Mutations in a nanobody designed against a bacterial DUF2793 domain-containing protein

Target, a bacterial DUF2793 domain-containing protein: MVTRIPNAAALARCNAQVDRLDAGTGPGYIELRSGTQPAFGDAPATGMVLVTIPLQTPAFGDAVDQSPGARATLNGVPSANASAAGTAGWFRAYDGDANPVQDGAISVAGGGGEMEIDNLAISANALVTITSWNVDELESA

Starting nanobody (both chains are numbered sequentially, without an antibody numbering scheme): EVQLVESGGGVVQPGGSLRLSCVASRIILGLYIIAWYRQTPGNQRDWLATIFSYDITAYADSVKGRFTVSRDNAKNTVYLQMNSLRPEDTALYYCRDLRHSYWGQGTLVTVSS

The predicted pose of the binder on its target:
Amino acid sequence: MVTRIPNAAALARCNAQVDRLDAGTGPGYIELRSGTQPAFGDAPATGMVLVTIPLQTPAFGDAVDQSPGARATLNGVPSANASAAGTAGWFRAYDGDANPVQDGAISVAGGGGEMEIDNLAISANALVTITSWNVDELESA
Amino acid sequence: EVQLVESGGGVVQPGGSLRLSCVASRIILGLYIIAWYRQTPGNQRDWLATIFSYDITAYADSVKGRFTVSRDNAKNTVYLQMNSLRPEDTALYYCRDLRHSYWGQGTLVTVSS
Repeated sequence: MVTRIPNAAALARCNAQVDRLDAGTGPGYIELRSGTQPAFGDAPATGMVLVTIPLQTPAFGDAVDQSPGARATLNGVPSANASAAGTAGWFRAYDGDANPVQDGAISVAGGGGEMEIDNLAISANALVTITSWNVDELESA
Repeated sequence: EVQLVESGGGVVQPGGSLRLSCVASRIILGLYIIAWYRQTPGNQRDWLATIFSYDITAYADSVKGRFTVSRDNAKNTVYLQMNSLRPEDTALYYCRDLRHSYWGQGTLVTVSS
């Protein structure tokens, strides 16, 4: 049993989620972390911060209708140099006042993670680039 | 518990420069996210710049190219270098620790002839 919603509702929900990254006083940002994503978004972050990547303002483009649902796509190609070596396991994104907004899995391209980066094995001082991050909301077909 | 103390404000002519300091009392600033704001009477504090962990920086459009934020971890100090100052830069300047929402007391910058 799953909730189904019409296209307009899916677009509005998708925009509401990604627009929270822009709610702070400055730009939102992402922490890429080692270890395992916590069970829920209010749980303390786990693992080490491997890299912190500031986002553009606005962080995402407007949501568009995309079967099966709505999708918003990260603006630009955010990147930053890593602060620690490790294997990227998950990410937490924050608004510009450091409020948590969204967690997710990381993979290389084609690996099924919510966020894709060029290499999961991160070396200190290496440039890390988010190659894609899309946020999807389901809709009724 | 953590205190941030701003200093370096003063009176300067248009086109001049100042360097503000934000000194932390007890913490290792290398891991902290510090942002600079300014405020004029009757208005909300405006965000100017953030220095993230490991010296990644971001700037408001109004100051980009004129202001530079940096950090000296040995001195537990974050700096705001302000160049090409304009009369509209006159304000009370604050630093803030984003994760713990700690604010300094502010340092006054006046840009006038």

All structures and binding outcomes below are computed, and none comes from an experiment.

1. The candidate with Y54V, L98M and R99N is predicted to bind about as well as the starting nanobody, which remains the parent, the best design so far. In CDR2, V54 keeps the tyrosine's contact with target S83 and adds N81. In CDR3, M98 lies against target D97 and A98, which leucine only grazed, while N99 gives up the arginine's salt bridge to target E31. Gains and losses may cancel, or each may be small.

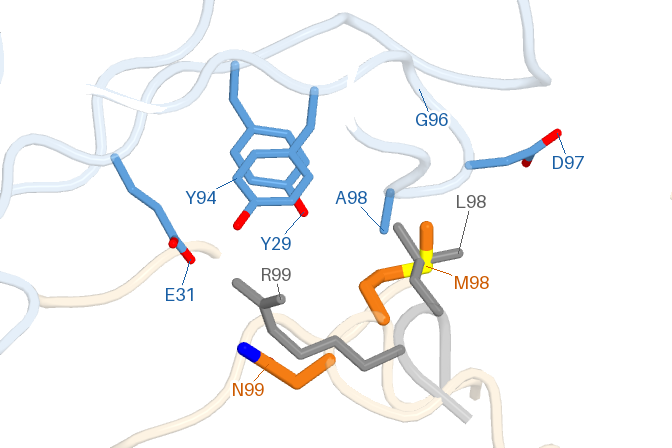
L98M and R99N near target Y29, E31, Y94 and G96 to A98, with old side chains in gray, new ones in orange and target residues in blue. Each close-up shows one of several predicted models, with close polar atoms joined by dashes; the text follows the consensus of the predictions, so the two can differ.

2. Together, F52S and I56D in CDR2 are predicted to impair binding severely. In the parent, F52 rests on target Y29, T52 and P54, and I56 also covers P54. The candidate cannot be placed reliably on the target, so its contacts are unknown. A small polar residue and an acid probably suit this largely nonpolar patch poorly, although their effects cannot be separated.

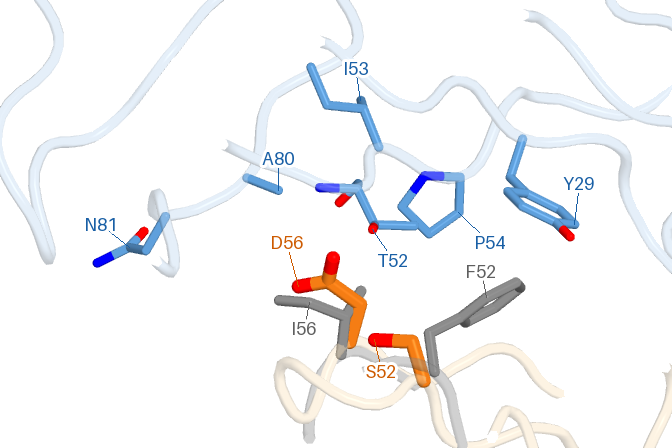
F52S and I56D overlaid on the parent's pose, near target Y29, T52, I53, P54, A80 and N81.

3. With D55N in CDR2 and S101D in CDR3, predicted affinity increases, and this candidate becomes the parent. Neither position touches the target consistently, before or after mutation, so contacts do not explain the gain. The pair moves a negative charge from one loop to the other, which might alter loop shape or longer-range electrostatics.

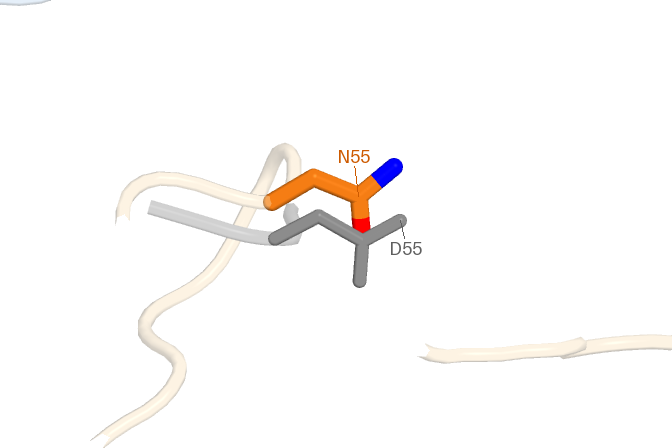
D55N, with no target residue near enough to be shown.

4. S53G is predicted to strengthen binding and is carried forward. The CDR2 serine only brushes target T52, and the glycine makes no lasting contact. Because glycine allows backbone angles that other residues disfavor, it may help the loop settle its neighboring side chains on the target.

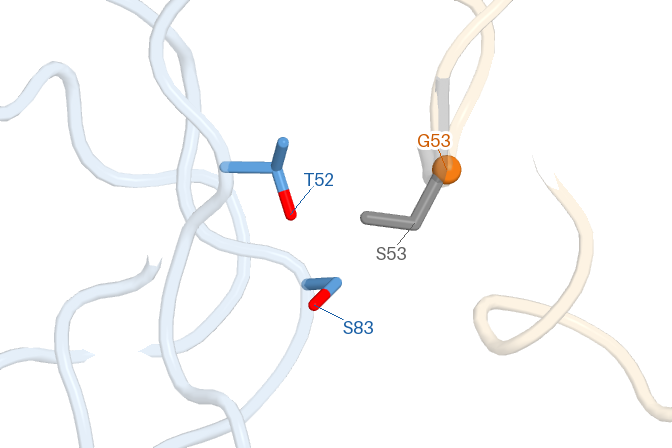
S53G beside target T52 and S83.

5. The candidate combining F52L, R96Y and L98P is predicted to bind far worse, and it yields no dependable pose. It removes the aromatic ring that lies on target Y29, T52 and P54, along with the charge that pairs nanobody R96 with target D97. It also replaces a leucine touching D97 with proline, which constrains the CDR3 backbone. Any of these changes could contribute, and the parent is retained.

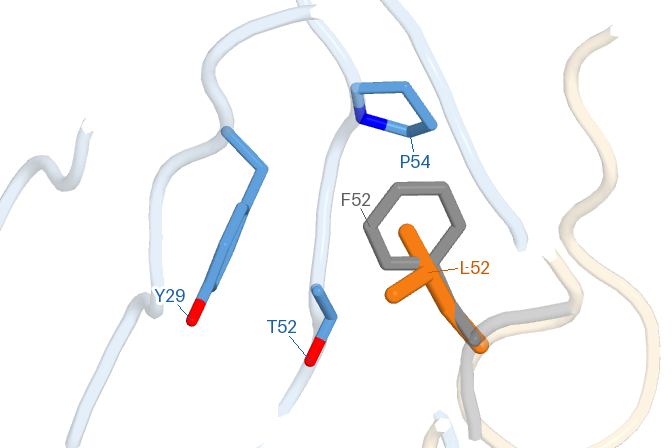
F52L superimposed on the parent's pose, with target Y29, T52 and P54.

6. Predicted affinity decreases with Y54W and R96T. In the current parent, Y54 lies against target N125 and forms a hydrogen bond with it, whereas the bulkier tryptophan only skims A82 and N125. T96, short and uncharged, loses the salt bridge to target D97 and makes no stable contact in its place. Both loops give something up, so the decrease cannot be assigned to either mutation alone.

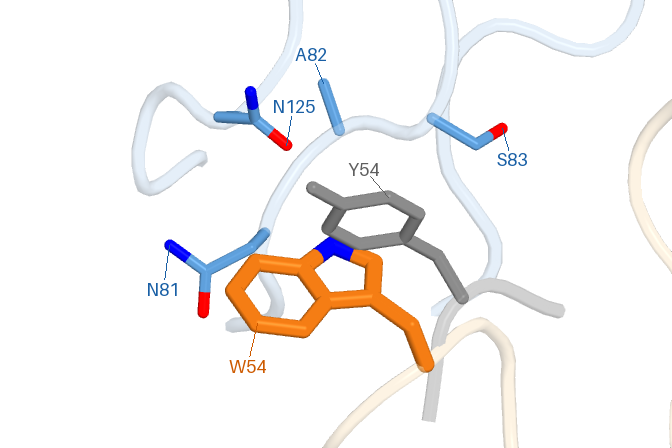
Y54W among target N81, A82, S83 and N125.

7. L98K is predicted to be damaging and is not kept. The leucine rests against target D97. Lysine preserves that contact and adds a salt bridge to D97, with hydrogen bonds to target T25 and to the backbone of T25 and G96. Elsewhere, nanobody A58 meets target P27 and nanobody R96 bonds to T25. These added contacts do not account for the outcome. One possibility is that stripping water from the lysine's charge costs more than the new bonds return.

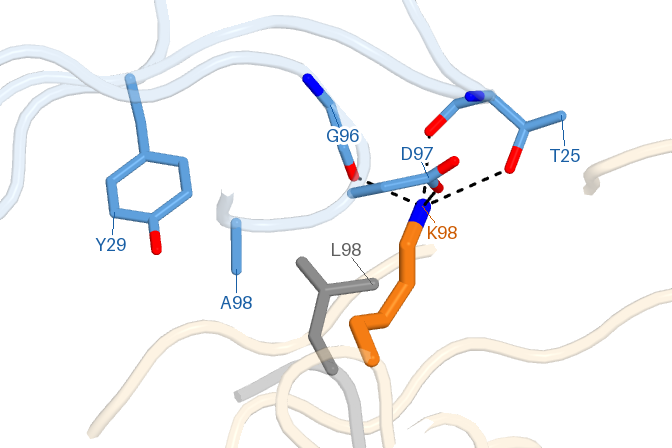
L98K with target T25, Y29, G96, D97 and A98.

8. The CDR1 mutation I33V is predicted to weaken binding, leaving the parent in place. Isoleucine reaches the ring of target Y29, but valine, one carbon smaller, no longer touches the target consistently. As this is the only mutation, the result suggests that the nonpolar contact with Y29 matters and depends on side-chain reach.

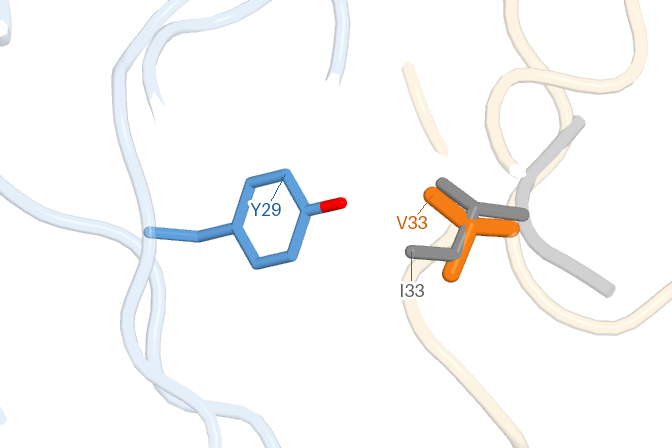
I33V opposite target Y29.

9. I56A is predicted to be advantageous and gives the new parent. The isoleucine contacts target P54 and A80, while alanine keeps P54 alone. A methyl group therefore appears sufficient at this CDR2 position. The larger, branched side chain may have crowded the loop against the target, although the contacts do not show this directly.

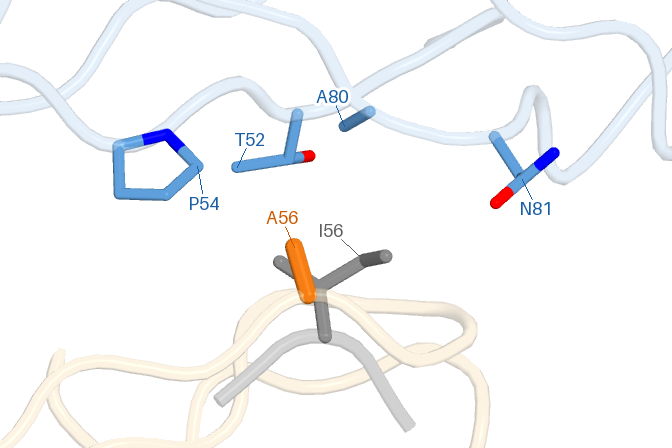
I56A near target T52, P54, A80 and N81.

10. L98K, now made in the parent carrying A56, is again predicted to impair binding. Here the leucine makes only glancing contact with target Y29, G96, D97 and A98. Lysine once more forms the salt bridge to D97 and the hydrogen bonds to T25 and the G96 backbone, and nanobody F52 gains contact with target P27. The same result in a second background suggests that this site disfavors lysine despite the neighboring acid.

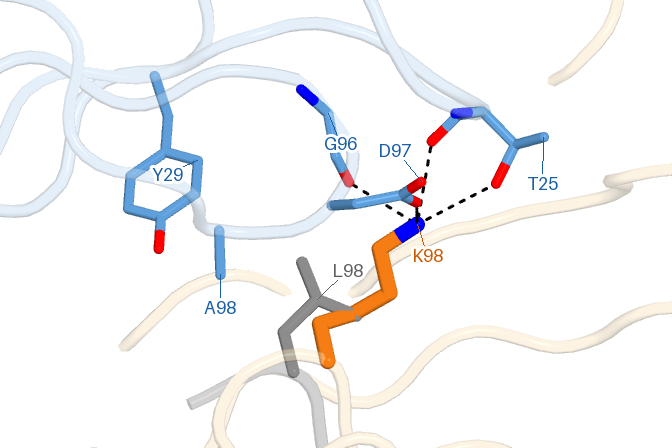
L98K in the A56 background, beside target T25, Y29, G96, D97 and A98.

11. For F52I, Y54V and A58G together, predicted affinity decreases sharply. I52 still meets target T52 and P54 but loses Y29. V54 gives up the tyrosine's hydrogen bond to target N125 and its contact with S83, barely reaching N81, A82 and N125, and G58 loses the alanine's contact with target P27. Nanobody R99 is no longer close to the like-charged target R33, but any relief appears insufficient. Valine at 54 was part of candidate 1, which showed no decline, so suspicion falls more on the other mutations.

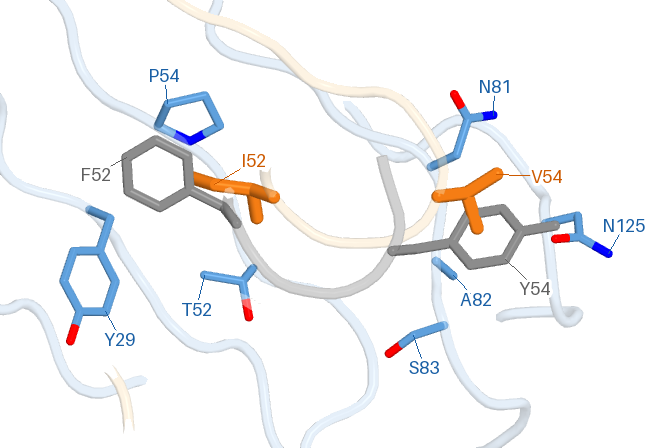
F52I and Y54V with target Y29, T52, P54, N81 to S83 and N125.

12. The candidate carrying L31F, Y54V and R99K is predicted to bind better, and all three mutations pass into the parent. CDR1 position 31 has no regular target contact as either residue. V54 rests on target S83 but loses N125, so the tyrosine's hydrogen bond appears dispensable. K99 keeps the salt bridge to target E31, remains near target R33 and adds a hydrogen bond to target Y94. That bond is a plausible source of the gain, but no candidate isolates it.

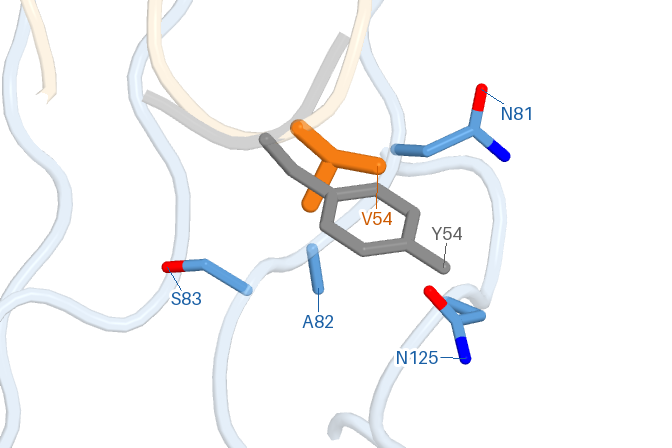
Y54V next to target N81, A82, S83 and N125.

13. Y32D is predicted to be tolerated, with little change in binding, and the parent stays. This CDR1 tyrosine forms a hydrogen bond with target E31 and lies against target V49, whereas aspartate makes no persistent contact. The tyrosine's interactions therefore seem to contribute little on balance.

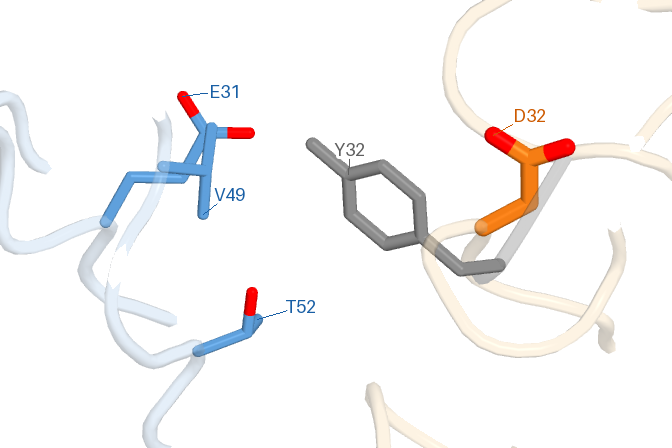
Y32D near target E31, V49 and T52.

14. L98A is predicted to bind worse than the parent. Alanine still grazes target G96, D97 and A98 but loses the leucine's light touch on Y29, while nanobody F52 gains contact with target P27. The contact changes are small and explain the outcome only in part. Together with the lysine results, they suggest that position 98 needs some nonpolar bulk, perhaps to fill space or support CDR3.

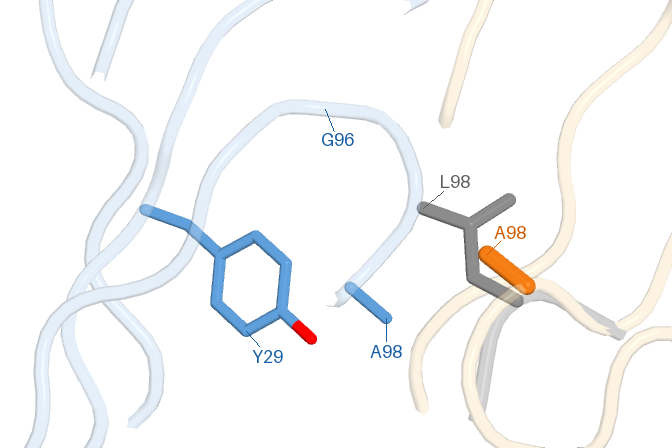
L98A with target Y29, G96 and A98.

15. Y32E, F52Y and L98V together leave predicted affinity essentially unchanged and are not adopted. E32 loses the hydrogen bond to target E31 and only brushes V49, T52 and S83. Y52 covers target Y29, T52 and P54 as phenylalanine does, and V98 sits against target D97. The result is consistent with a permissive position 32, a need for an aromatic ring at 52 and some latitude among nonpolar residues at 98.

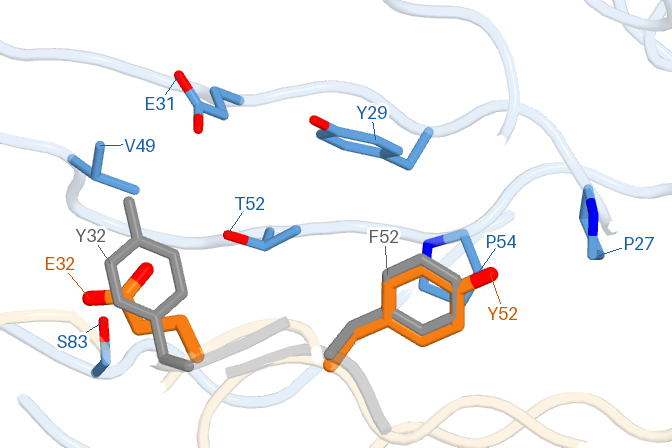
F52Y and Y32E with target P27, Y29, E31, V49, T52, P54 and S83.

The best design overall is candidate 12, which carries L31F, S53G, Y54V, D55N, I56A, R99K and S101D. It is predicted to bind far better than the starting nanobody, and its interface is modelled with confidence.

Final nanobody: EVQLVESGGGVVQPGGSLRLSCVASRIILGFYIIAWYRQTPGNQRDWLATIFGVNATAYADSVKGRFTVSRDNAKNTVYLQMNSLRPEDTALYYCRDLKHDYWGQGTLVTVSS

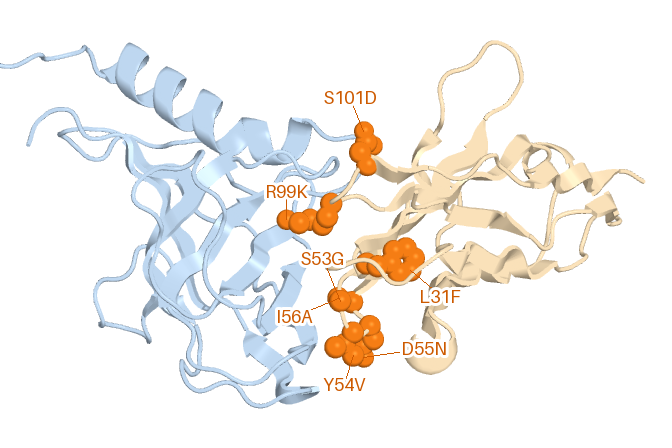
The final complex, with the target in pale blue, the nanobody in pale orange and side chains that differ from the start as orange spheres.

The predictions favor a nonpolar center over target Y29, T52 and P54, formed by an aromatic residue at nanobody position 52, isoleucine at 33 and a small alanine at 56. Beside it, framework Y37 forms a hydrogen bond with target T25, W47 covers T25 to P27, and A58 meets P27. Y37 and W47 were never varied, so their importance is inferred from contacts alone. In CDR2, glycine is favored over serine at 53, and valine suffices at 54 against target S83.

In CDR3, the favored design pairs R96 with target D97 and K99 with target E31, the lysine also bonding to Y94. Both candidates lacking R96 are predicted to bind worse, though each has other mutations, while the charge at 99 may be less essential. Position 98 appears to suit a medium-sized nonpolar residue such as leucine, and position 32 accepts an acid without predicted benefit.

The predictions argue against shortening I33 to valine and against lysine or alanine at 98, even though lysine adds polar contacts. They also caution against losing the ring at 52: every candidate that does so is predicted to bind far worse, although always with other mutations present.